Point mutations in a nanobody designed against a DUF3263 domain-containing protein

The target, a DUF3263 domain-containing protein from Ilumatobacteraceae: MLSERHAAMLDFERSWWSNEEPRDQVVRARFQCSPEEYHAELAAVLADPDALGHDPLVVRRLKRLRLRARKLRIDRDATAGSGDTGPA

The starting nanobody, numbered sequentially along its chain: QVQLVESGGGLVQAGGSLRLSCAASGSIILIIRMGWYRQAPGKERELVAAINIDGSTNYADSVKGRFTISRDNAKNTVYLQMNSLKPEDTAVYYCNFDPLTRVGGGIYLLDYWGKGTPVTVSS

Computed backbone of the complex, before any changes:
């Protein structure tokens, strides 16, 4: 079973941009950790098979974003000197 | 590294207008949320306006109808058009971006803040 904390992290990721408070302030206050620690824990949440059952839309979105960002890094490194232009 | 540069603040008479801009540079993949916060002396920082990657916006009730937020994704820039300014709008205005960035070997969604640009509205 996904923990209450990890479920709350997925619920936050579903709609964090609609909050009036800045993201880093909510992360520190609600989850009592640094943004860097939060990011590492979120990666572990996404690897938990129970996360998909909790919120399949947010889990799939976050996984695609992370995978796309990794592919963009690899493609840039392979083409050497592609500059700052990156696809969105 | 991401750097934010604000411009457009200053002194203006009540009823006047100002346009703030904030541009981001650095290792940016895309920017999920751009926004403006303000802090008056002795008060807590408050949201003014935010605009999301899907184009949806949030405004503080005190600025609805007077301020308009917009973004230019090609320039990684957010704008705040401030019309019908009131003395109550006097504050330091801070831009805040939530970019997806490359930091070390990882990819992170972190907050970045401008240094602030003061706005003074005289009566």
């Amino acid at each position: 079973m996904l923990s209450e904390r990890h479920a709350a992290m997925l619920d936050f990721e579903r709609s964090w941009w609609s909050n009036e408070e800045p993201r880093d302030q909510v992360v520190r206050a609600r989850f009592q950790c640094s943004p860097e620690e939060y990011h590492a824990e979120l990666a572990a949440v996404l690897a938990d098979p129970d996360a998909l059952g909790h919120d399949p839309l947010v889990v799939r979105r976050l996984k695609r974003l992370r995978l796309r960002a990794r592919k963009l890094r690899i493609d840039r490194d392979a083409t050497a000197g592609s500059g700052d232009t990156g696809p969105a | 590294q991401v750097q934010l540069v604000e411009s457009g603040g200053g002194l203006v008479q009540a009823g006047g207008s100002l346009r703030l801009s904030c541009a981001a540079s650095g290792s940016i993949i895309l920017i999920i949320r751009m926004g403006w916060y303000r802090q008056a002396p002795g008060k807590e920082r408050e949201l003014v306006a935010a605009i999301n990657i899907d184009g949806s916006t949030n405004y503080a009730d005190s600025v609805k109808g007077r301020f308009t937020i917009s973004r230019d994704n090609a320039k990684n820039t957010v704008y705040l058009q401030m019309n019908s300014l009131k003395p109550e709008d006097t504050a330091v205005y801070y831009c805040n971006f939530d970019p997806l960035t490359r930091v070390g070997g990882g990819i992170y969604l972190l907050d970045y803040w401008g240094k602030g640009t003061p706005v003074t509205v005289s009566s």

All structures and outcomes here are computed predictions, with no affinity measurements behind them.

The first mutant, p.Asp98Asn in the nanobody's CDR3, was predicted to be strongly beneficial and became the running best. Both side chains lay against target Trp16, so the contacts alone did not explain the gain. Asparagine has nearly the shape of aspartate but no charge, and probably cost less to shield from water beside the indole ring.

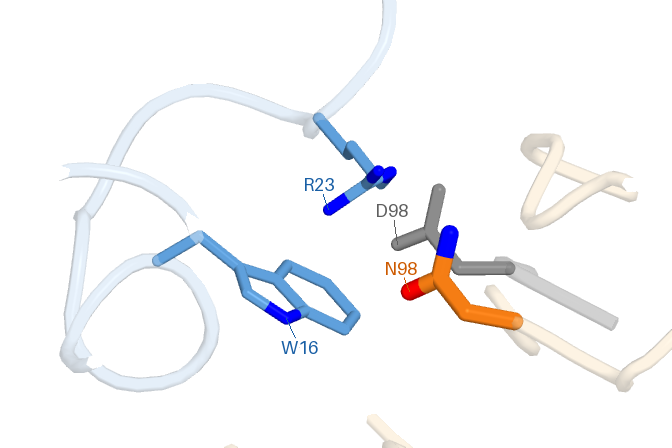
The p.Asp98Asn site with target Trp16 and Arg23, showing the old side chain in gray, the new one in orange and the target's residues in blue. Dashes in these pictures mark polar contacts in a single prediction; only those that persist from model to model count as bonds in the text.

Adding p.Ile53Leu and p.Asn58Lys in CDR2 was predicted to be beneficial, and both were carried forward. Ile53 had made no steady contact, whereas leucine just reached target Arg68. Asn58 had hydrogen-bonded to the backbone of target Ser18; lysine instead rested against target Trp17. Its long methylene chain can cover an aromatic face, but the gain could not be assigned to either mutation alone.

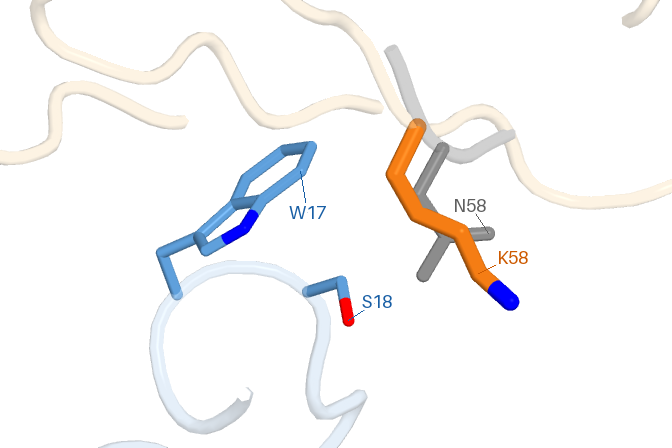
The p.Asn58Lys site with target Trp17 and Ser18.

The CDR3 pair p.Tyr108Asp and p.Leu109Ala was predicted to be deleterious and was dropped. Tyr108 had leaned on target His39, while aspartate placed a negative charge near target Glu36. Ala109 touched His39 and kept a backbone hydrogen bond to it, but lost leucine's contacts with target Trp16 and Arg23. Charge repulsion and reduced nonpolar cover were both plausible causes.

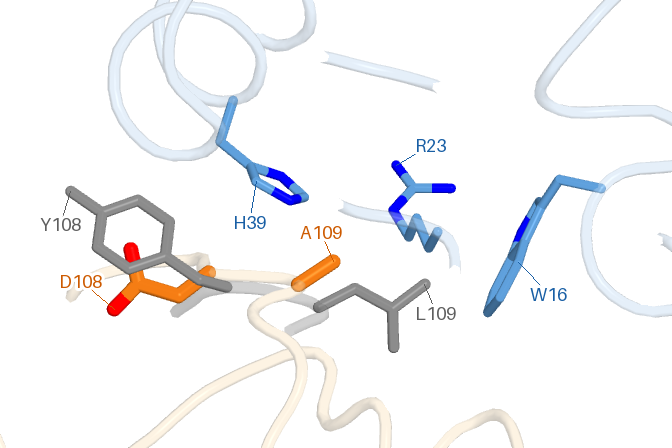
The p.Tyr108Asp and p.Leu109Ala sites with target Trp16, Arg23 and His39.

A mutant combining p.Ile29Leu in CDR1 with p.Leu100Phe in CDR3 was predicted to be beneficial and became the running best. Residue 29 shifted from target Ala69 and Leu72 to Leu72 and Arg73. Leu100 had only grazed target Leu65 and Ala69, whereas phenylalanine settled against both and against Arg66. Binder Arg102 also gained a salt bridge to target Asp77, although binder Leu109 lost several contacts. The larger ring probably filled space along the target helix, though its contribution was not isolated.

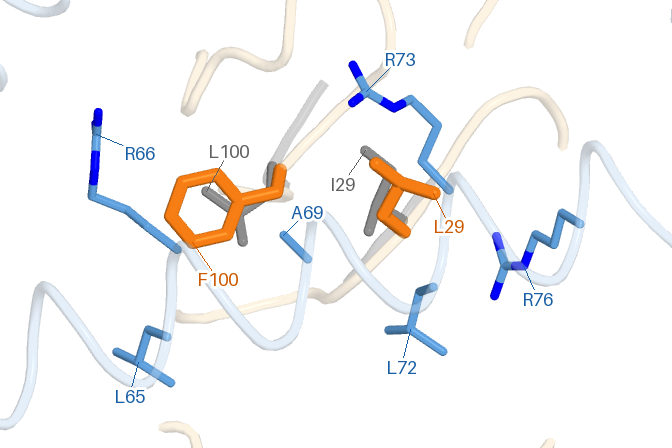
The p.Ile29Leu and p.Leu100Phe sites with target Leu65, Arg66, Ala69, Leu72, Arg73 and Arg76.

Together, p.Leu109Asp and p.Leu110Met in CDR3 were predicted to be strongly deleterious and were discarded. Asp109 formed a salt bridge with target Arg23, which leucine had simply lain against. Met110 contacted target Glu36, where leucine had brushed Pro35 and Glu36. The new contacts looked favorable and did not account for the loss. One possibility was that the ion pair failed to repay the cost of stripping water from the carboxylate.

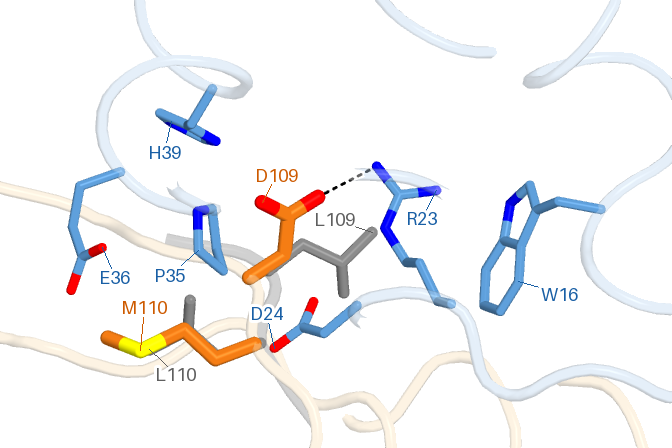
The p.Leu109Asp and p.Leu110Met sites with target Trp16, Arg23, Asp24, Pro35, Glu36 and His39.

The mutant carrying p.Arg33Tyr in CDR1 and p.Leu110Asn in CDR3 was predicted to be strongly deleterious and was not kept. Arg33 had contacted target Trp16 and Trp17 while hydrogen-bonding to the backbone of Trp17 and Asn19. Tyrosine kept the ring contacts but not those bonds, and binder Tyr37 lost its bond to the backbone of target Glu20. Asn110, like leucine, hardly met the target. Suspicion therefore fell mainly on position 33, even though binder Lys58 picked up bonds to the same backbone stretch.

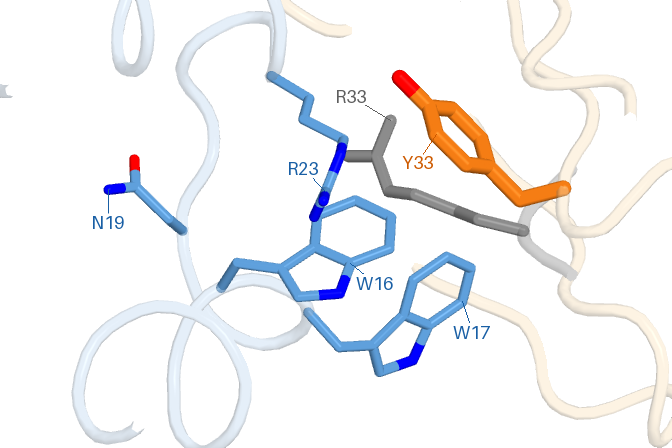
The p.Arg33Tyr site with target Trp16, Trp17, Asn19 and Arg23.

For p.Leu30Arg with p.Arg33His, both in CDR1, the predicted effect was strongly deleterious, and the running best stood. Leu30 had rested against target Arg68, and arginine brought a like charge to that spot. His33 still touched target Trp16 and Trp17 but made neither of arginine's backbone hydrogen bonds, and the nanobody shifted on the target. Repulsion may have contributed, but the two replacements of Arg33 together suggested that an aromatic ring could not stand in for a long hydrogen-bond donor.

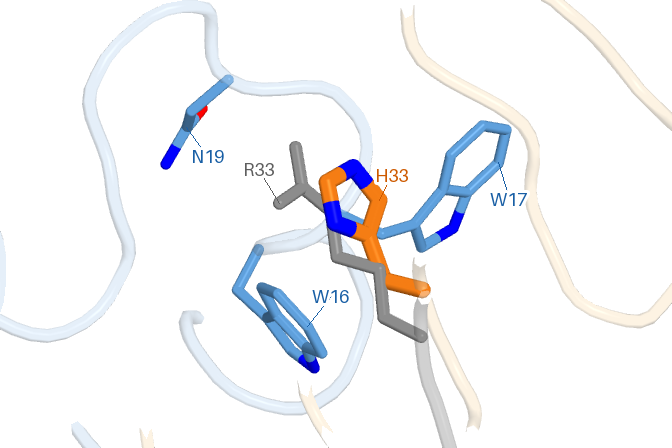
The p.Arg33His site with target Trp16, Trp17 and Asn19.

Pairing p.Ile32Tyr in CDR1 with p.Ser56Asp in CDR2 was predicted to be deleterious, so neither was retained. Tyrosine kept isoleucine's contacts with target Trp16 and Leu65, reached Trp17 and hydrogen-bonded to Arg61. Binder Asp54 also gained a salt bridge to target Arg61, and Asp56 lay against target Trp17 as serine had. These richer contacts did not explain the outcome. A carboxylate beside a tryptophan may have been costly, as was inferred at position 98, or the tyrosine may have been too bulky.

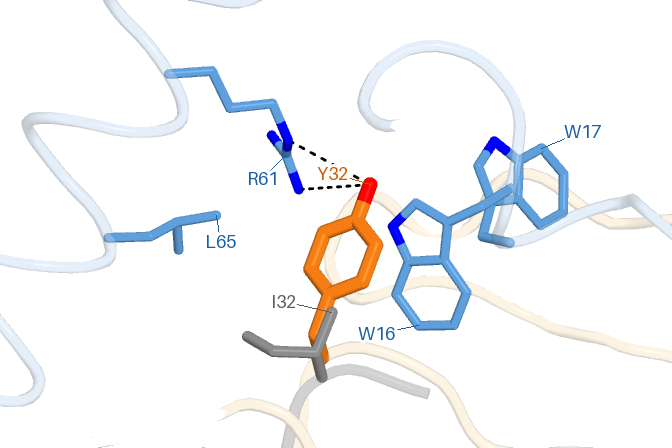
The p.Ile32Tyr site with target Trp16, Trp17, Arg61 and Leu65.

On its own, p.Asn98Trp in CDR3 was predicted to be strongly deleterious and was set aside. Tryptophan maintained the contact with target Trp16 and extended to Arg23, but binder Ser56 and Lys58 came away from target Trp17. The large ring may have propped the interface apart. With aspartate and tryptophan both faring worse than asparagine, this position appeared to favor a compact, uncharged side chain.

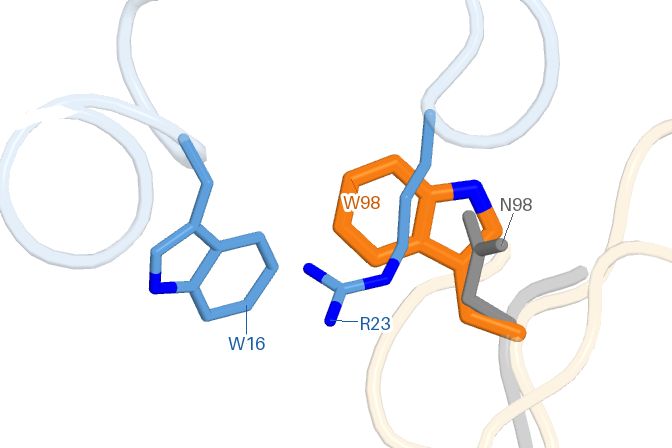
The p.Asn98Trp site with target Trp16 and Arg23.

The CDR2 mutation p.Asn52Phe was predicted to be strongly deleterious and was left out. Phenylalanine touched target Trp17, as asparagine had, but binder Arg33 lost both its contact with that residue and its hydrogen bond to the Trp17 backbone. Binder Ser56 lost contact there too. The added ring seemed to crowd out neighbors that already served the tryptophan well.

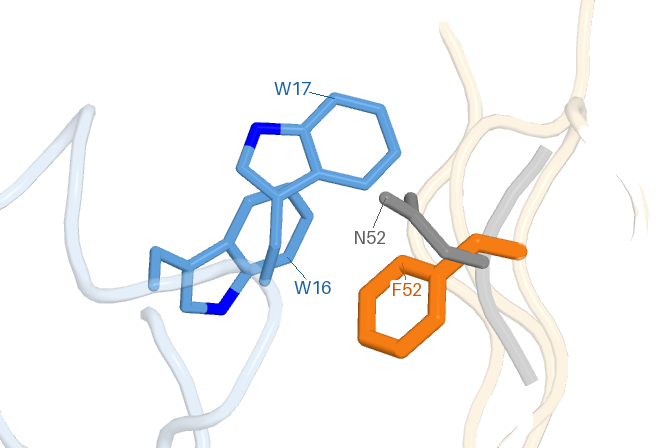
The p.Asn52Phe site with target Trp16 and Trp17.

In CDR1, p.Leu29Met was predicted to be deleterious, and leucine stayed. Methionine kept the contact with target Arg73 but exchanged Leu72 for Ala69. Binder Ile107 meanwhile lost its contacts with target Ala69 and Arg73 and its backbone hydrogen bond to His39. The longer, more flexible chain may have intruded on space that CDR3 had occupied.

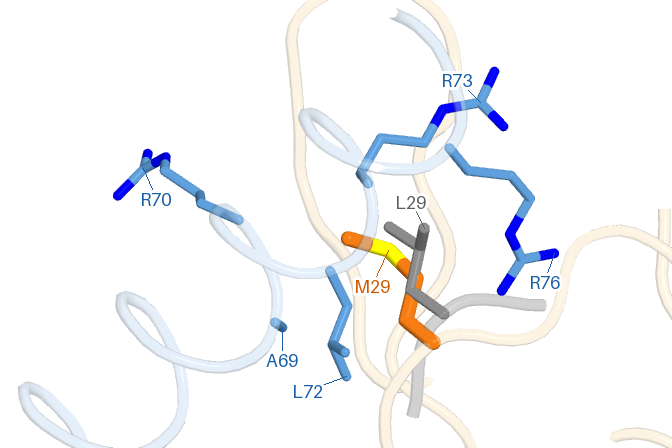
The p.Leu29Met site with target Ala69, Arg70, Leu72, Arg73 and Arg76.

Truncating a CDR3 side chain by p.Arg102Ala was predicted to be neutral, and the running best was unchanged. Arginine had lain against target Arg73 and formed a salt bridge with Asp77, while alanine only skimmed Arg76. The bridge thus seemed to be worth little overall, perhaps because it was exposed to water and required a positive charge among the target's own arginines.

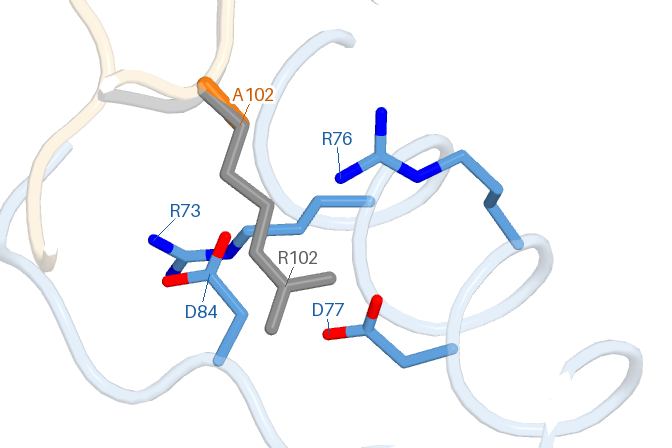
The p.Arg102Ala site with target Arg73, Arg76, Asp77 and Asp84.

The prediction for p.Ile28Asn in CDR1 was neutral, and it was not adopted. Ile28 had used its backbone to hydrogen-bond to target Arg76. In a shifted pose, asparagine contacted target Leu72 and Arg73 and bonded to the Arg73 backbone, while binder Leu29 lost both of these partners. One set of contacts apparently substituted for another.

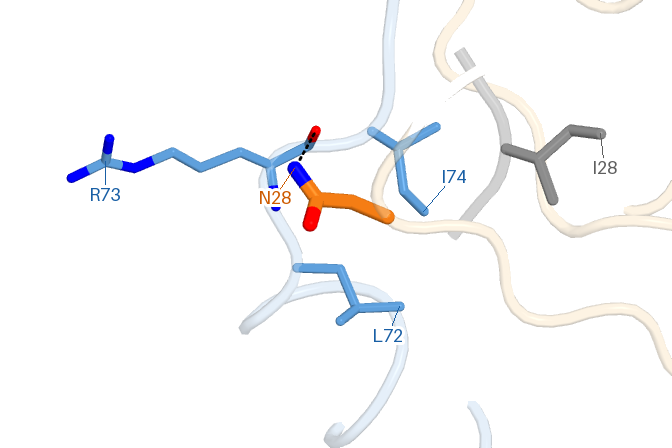
The p.Ile28Asn site with target Leu72, Arg73 and Ile74, the old binder being laid onto the new pose.

Combining p.Leu29Phe in CDR1 with the CDR2 reversion p.Lys58Asn was predicted to be deleterious, and both were dropped. Phenylalanine kept leucine's contacts with target Leu72 and Arg73 and added Arg76. Asn58 gave up target Trp17 for its original hydrogen bond to the Ser18 backbone, and binder Ser56 also left Trp17. This agreed with a benefit from lysine at position 58, although the bulkier residue 29 could equally have been responsible.

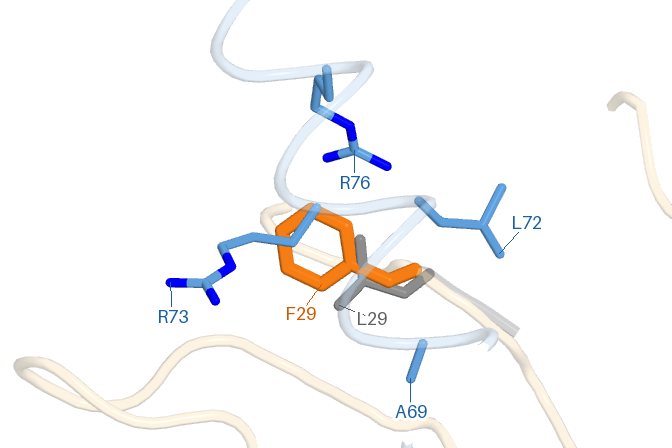
The p.Leu29Phe site with target Ala69, Leu72, Arg73 and Arg76.

A mutant with p.Asn52Thr in CDR2 and the CDR3 reversion p.Phe100Leu was predicted to be deleterious and did not replace the running best. Thr52 still touched target Trp17, but binder Arg33 lost its hydrogen bond to the backbone of target Asn19. Leu100 reached only target Leu65, giving up Arg66 and Ala69. The result was consistent with a need for the larger ring at position 100, but did not exclude a cost from the branched threonine.

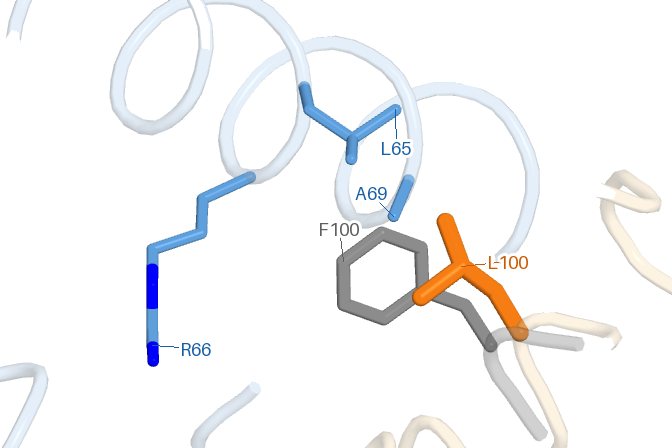
The p.Phe100Leu site with target Leu65, Arg66 and Ala69.

Lengthening a CDR3 acid by p.Asp111Glu was predicted to be neutral, so aspartate remained. Both residues touched target Asp24 and hydrogen-bonded to its backbone, and both sat near its negative charge. Glutamate added contacts with target Pro22 and Arg23 and a bond to the Arg23 backbone, while binder Lys58 left target Trp17. The extra reach brought no net gain, possibly because the like-charge pairing persisted.

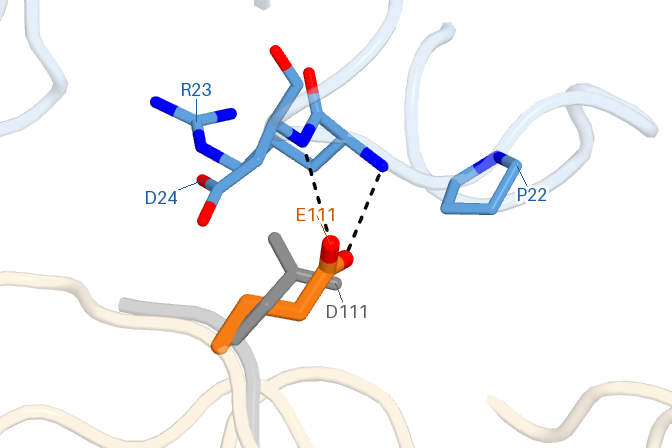
The p.Asp111Glu site with target Pro22, Arg23 and Asp24.

Introduced together, p.Leu29Asp in CDR1 and p.Arg102Leu in CDR3 were predicted to be neutral and were not carried forward. Asp29 lost target Leu72 but touched Ala69 and formed salt bridges with Arg73 and Arg76. Leu102 gave up the bridge to target Asp77 and lay along Arg66, Ala69 and Arg70, with a backbone hydrogen bond to Arg73. The two positions had roughly traded charged and nonpolar roles, suggesting that this arginine-rich helix could be engaged in more than one way.

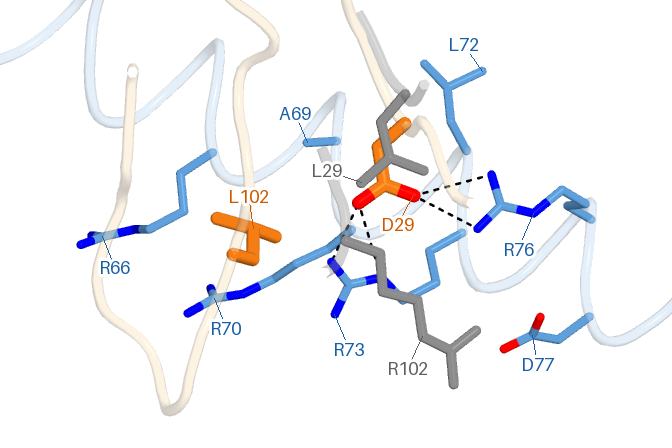
The p.Leu29Asp and p.Arg102Leu sites with target Arg66, Ala69, Arg70, Leu72, Arg73, Arg76 and Asp77.

The pair p.Ile32Val in CDR1 and p.Ala50Pro in CDR2 was predicted to be neutral, leaving the running best in place. The shorter valine held target Trp16 but no longer reached Leu65. Proline made fuller contact with target Trp17 than alanine had, while binder Lys58 left that ring and binder Arg33 lost its bond to target Asn19. Small gains and losses may have canceled.

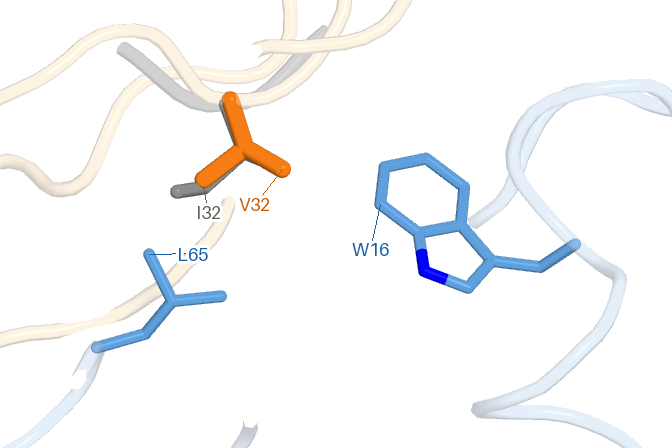
The p.Ile32Val site with target Trp16 and Leu65.

The best design overall was the fourth mutant, which carried p.Ile29Leu, p.Ile53Leu, p.Asn58Lys, p.Asp98Asn and p.Leu100Phe. It had a confidently modelled interface and was predicted to be far better than the starting nanobody.

Its sequence was: QVQLVESGGGLVQAGGSLRLSCAASGSILLIIRMGWYRQAPGKERELVAAINLDGSTKYADSVKGRFTISRDNAKNTVYLQMNSLKPEDTAVYYCNFNPFTRVGGGIYLLDYWGKGTPVTVSS

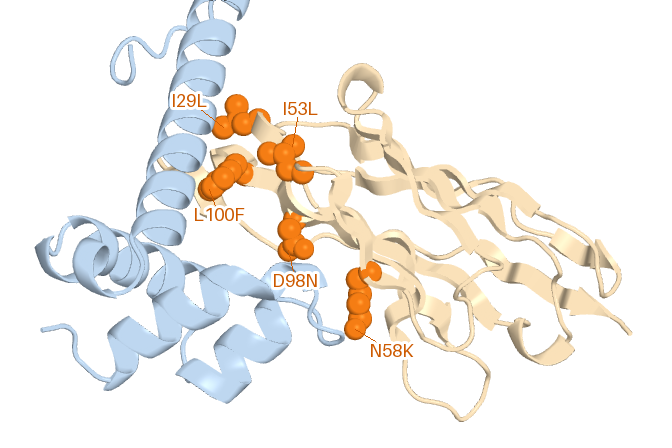
The whole final complex, with the target in pale blue, the binder in pale orange and the side chains that differ from the start as orange spheres.

The predictions favored a binder that fitted closely around target Trp16 and Trp17 without crowding them. The clearest preference was for a compact, neutral residue at binder position 98, where asparagine far outperformed aspartate and tryptophan. Asn52 was much preferred to phenylalanine. Arg33 appeared central, covering both target rings while donating hydrogen bonds to the nearby backbone, with support from a modest aliphatic residue at 32 and probably Lys58. Framework Tyr37, Leu47 and Trp113 met the target's Glu20 to Pro22 stretch but were never varied.

Along the target helix from Leu65 to Arg73, the favored binder offered nonpolar side chains: Phe100, Ile107, Leu30 and Leu29, the last in preference to methionine. Tyr108 and Leu109 appeared worth keeping near target His39 and Arg23, although these inferences, like those for positions 30, 33, 58 and 100, rested on paired mutations. Positions 28, 102 and 111 tolerated the changes tried. The predictions argued against added bulk or negative charge beside the tryptophans, and probably against new like charges facing target Glu36 or Arg68. They gave no reason to pursue a salt bridge or an extra contact for its own sake.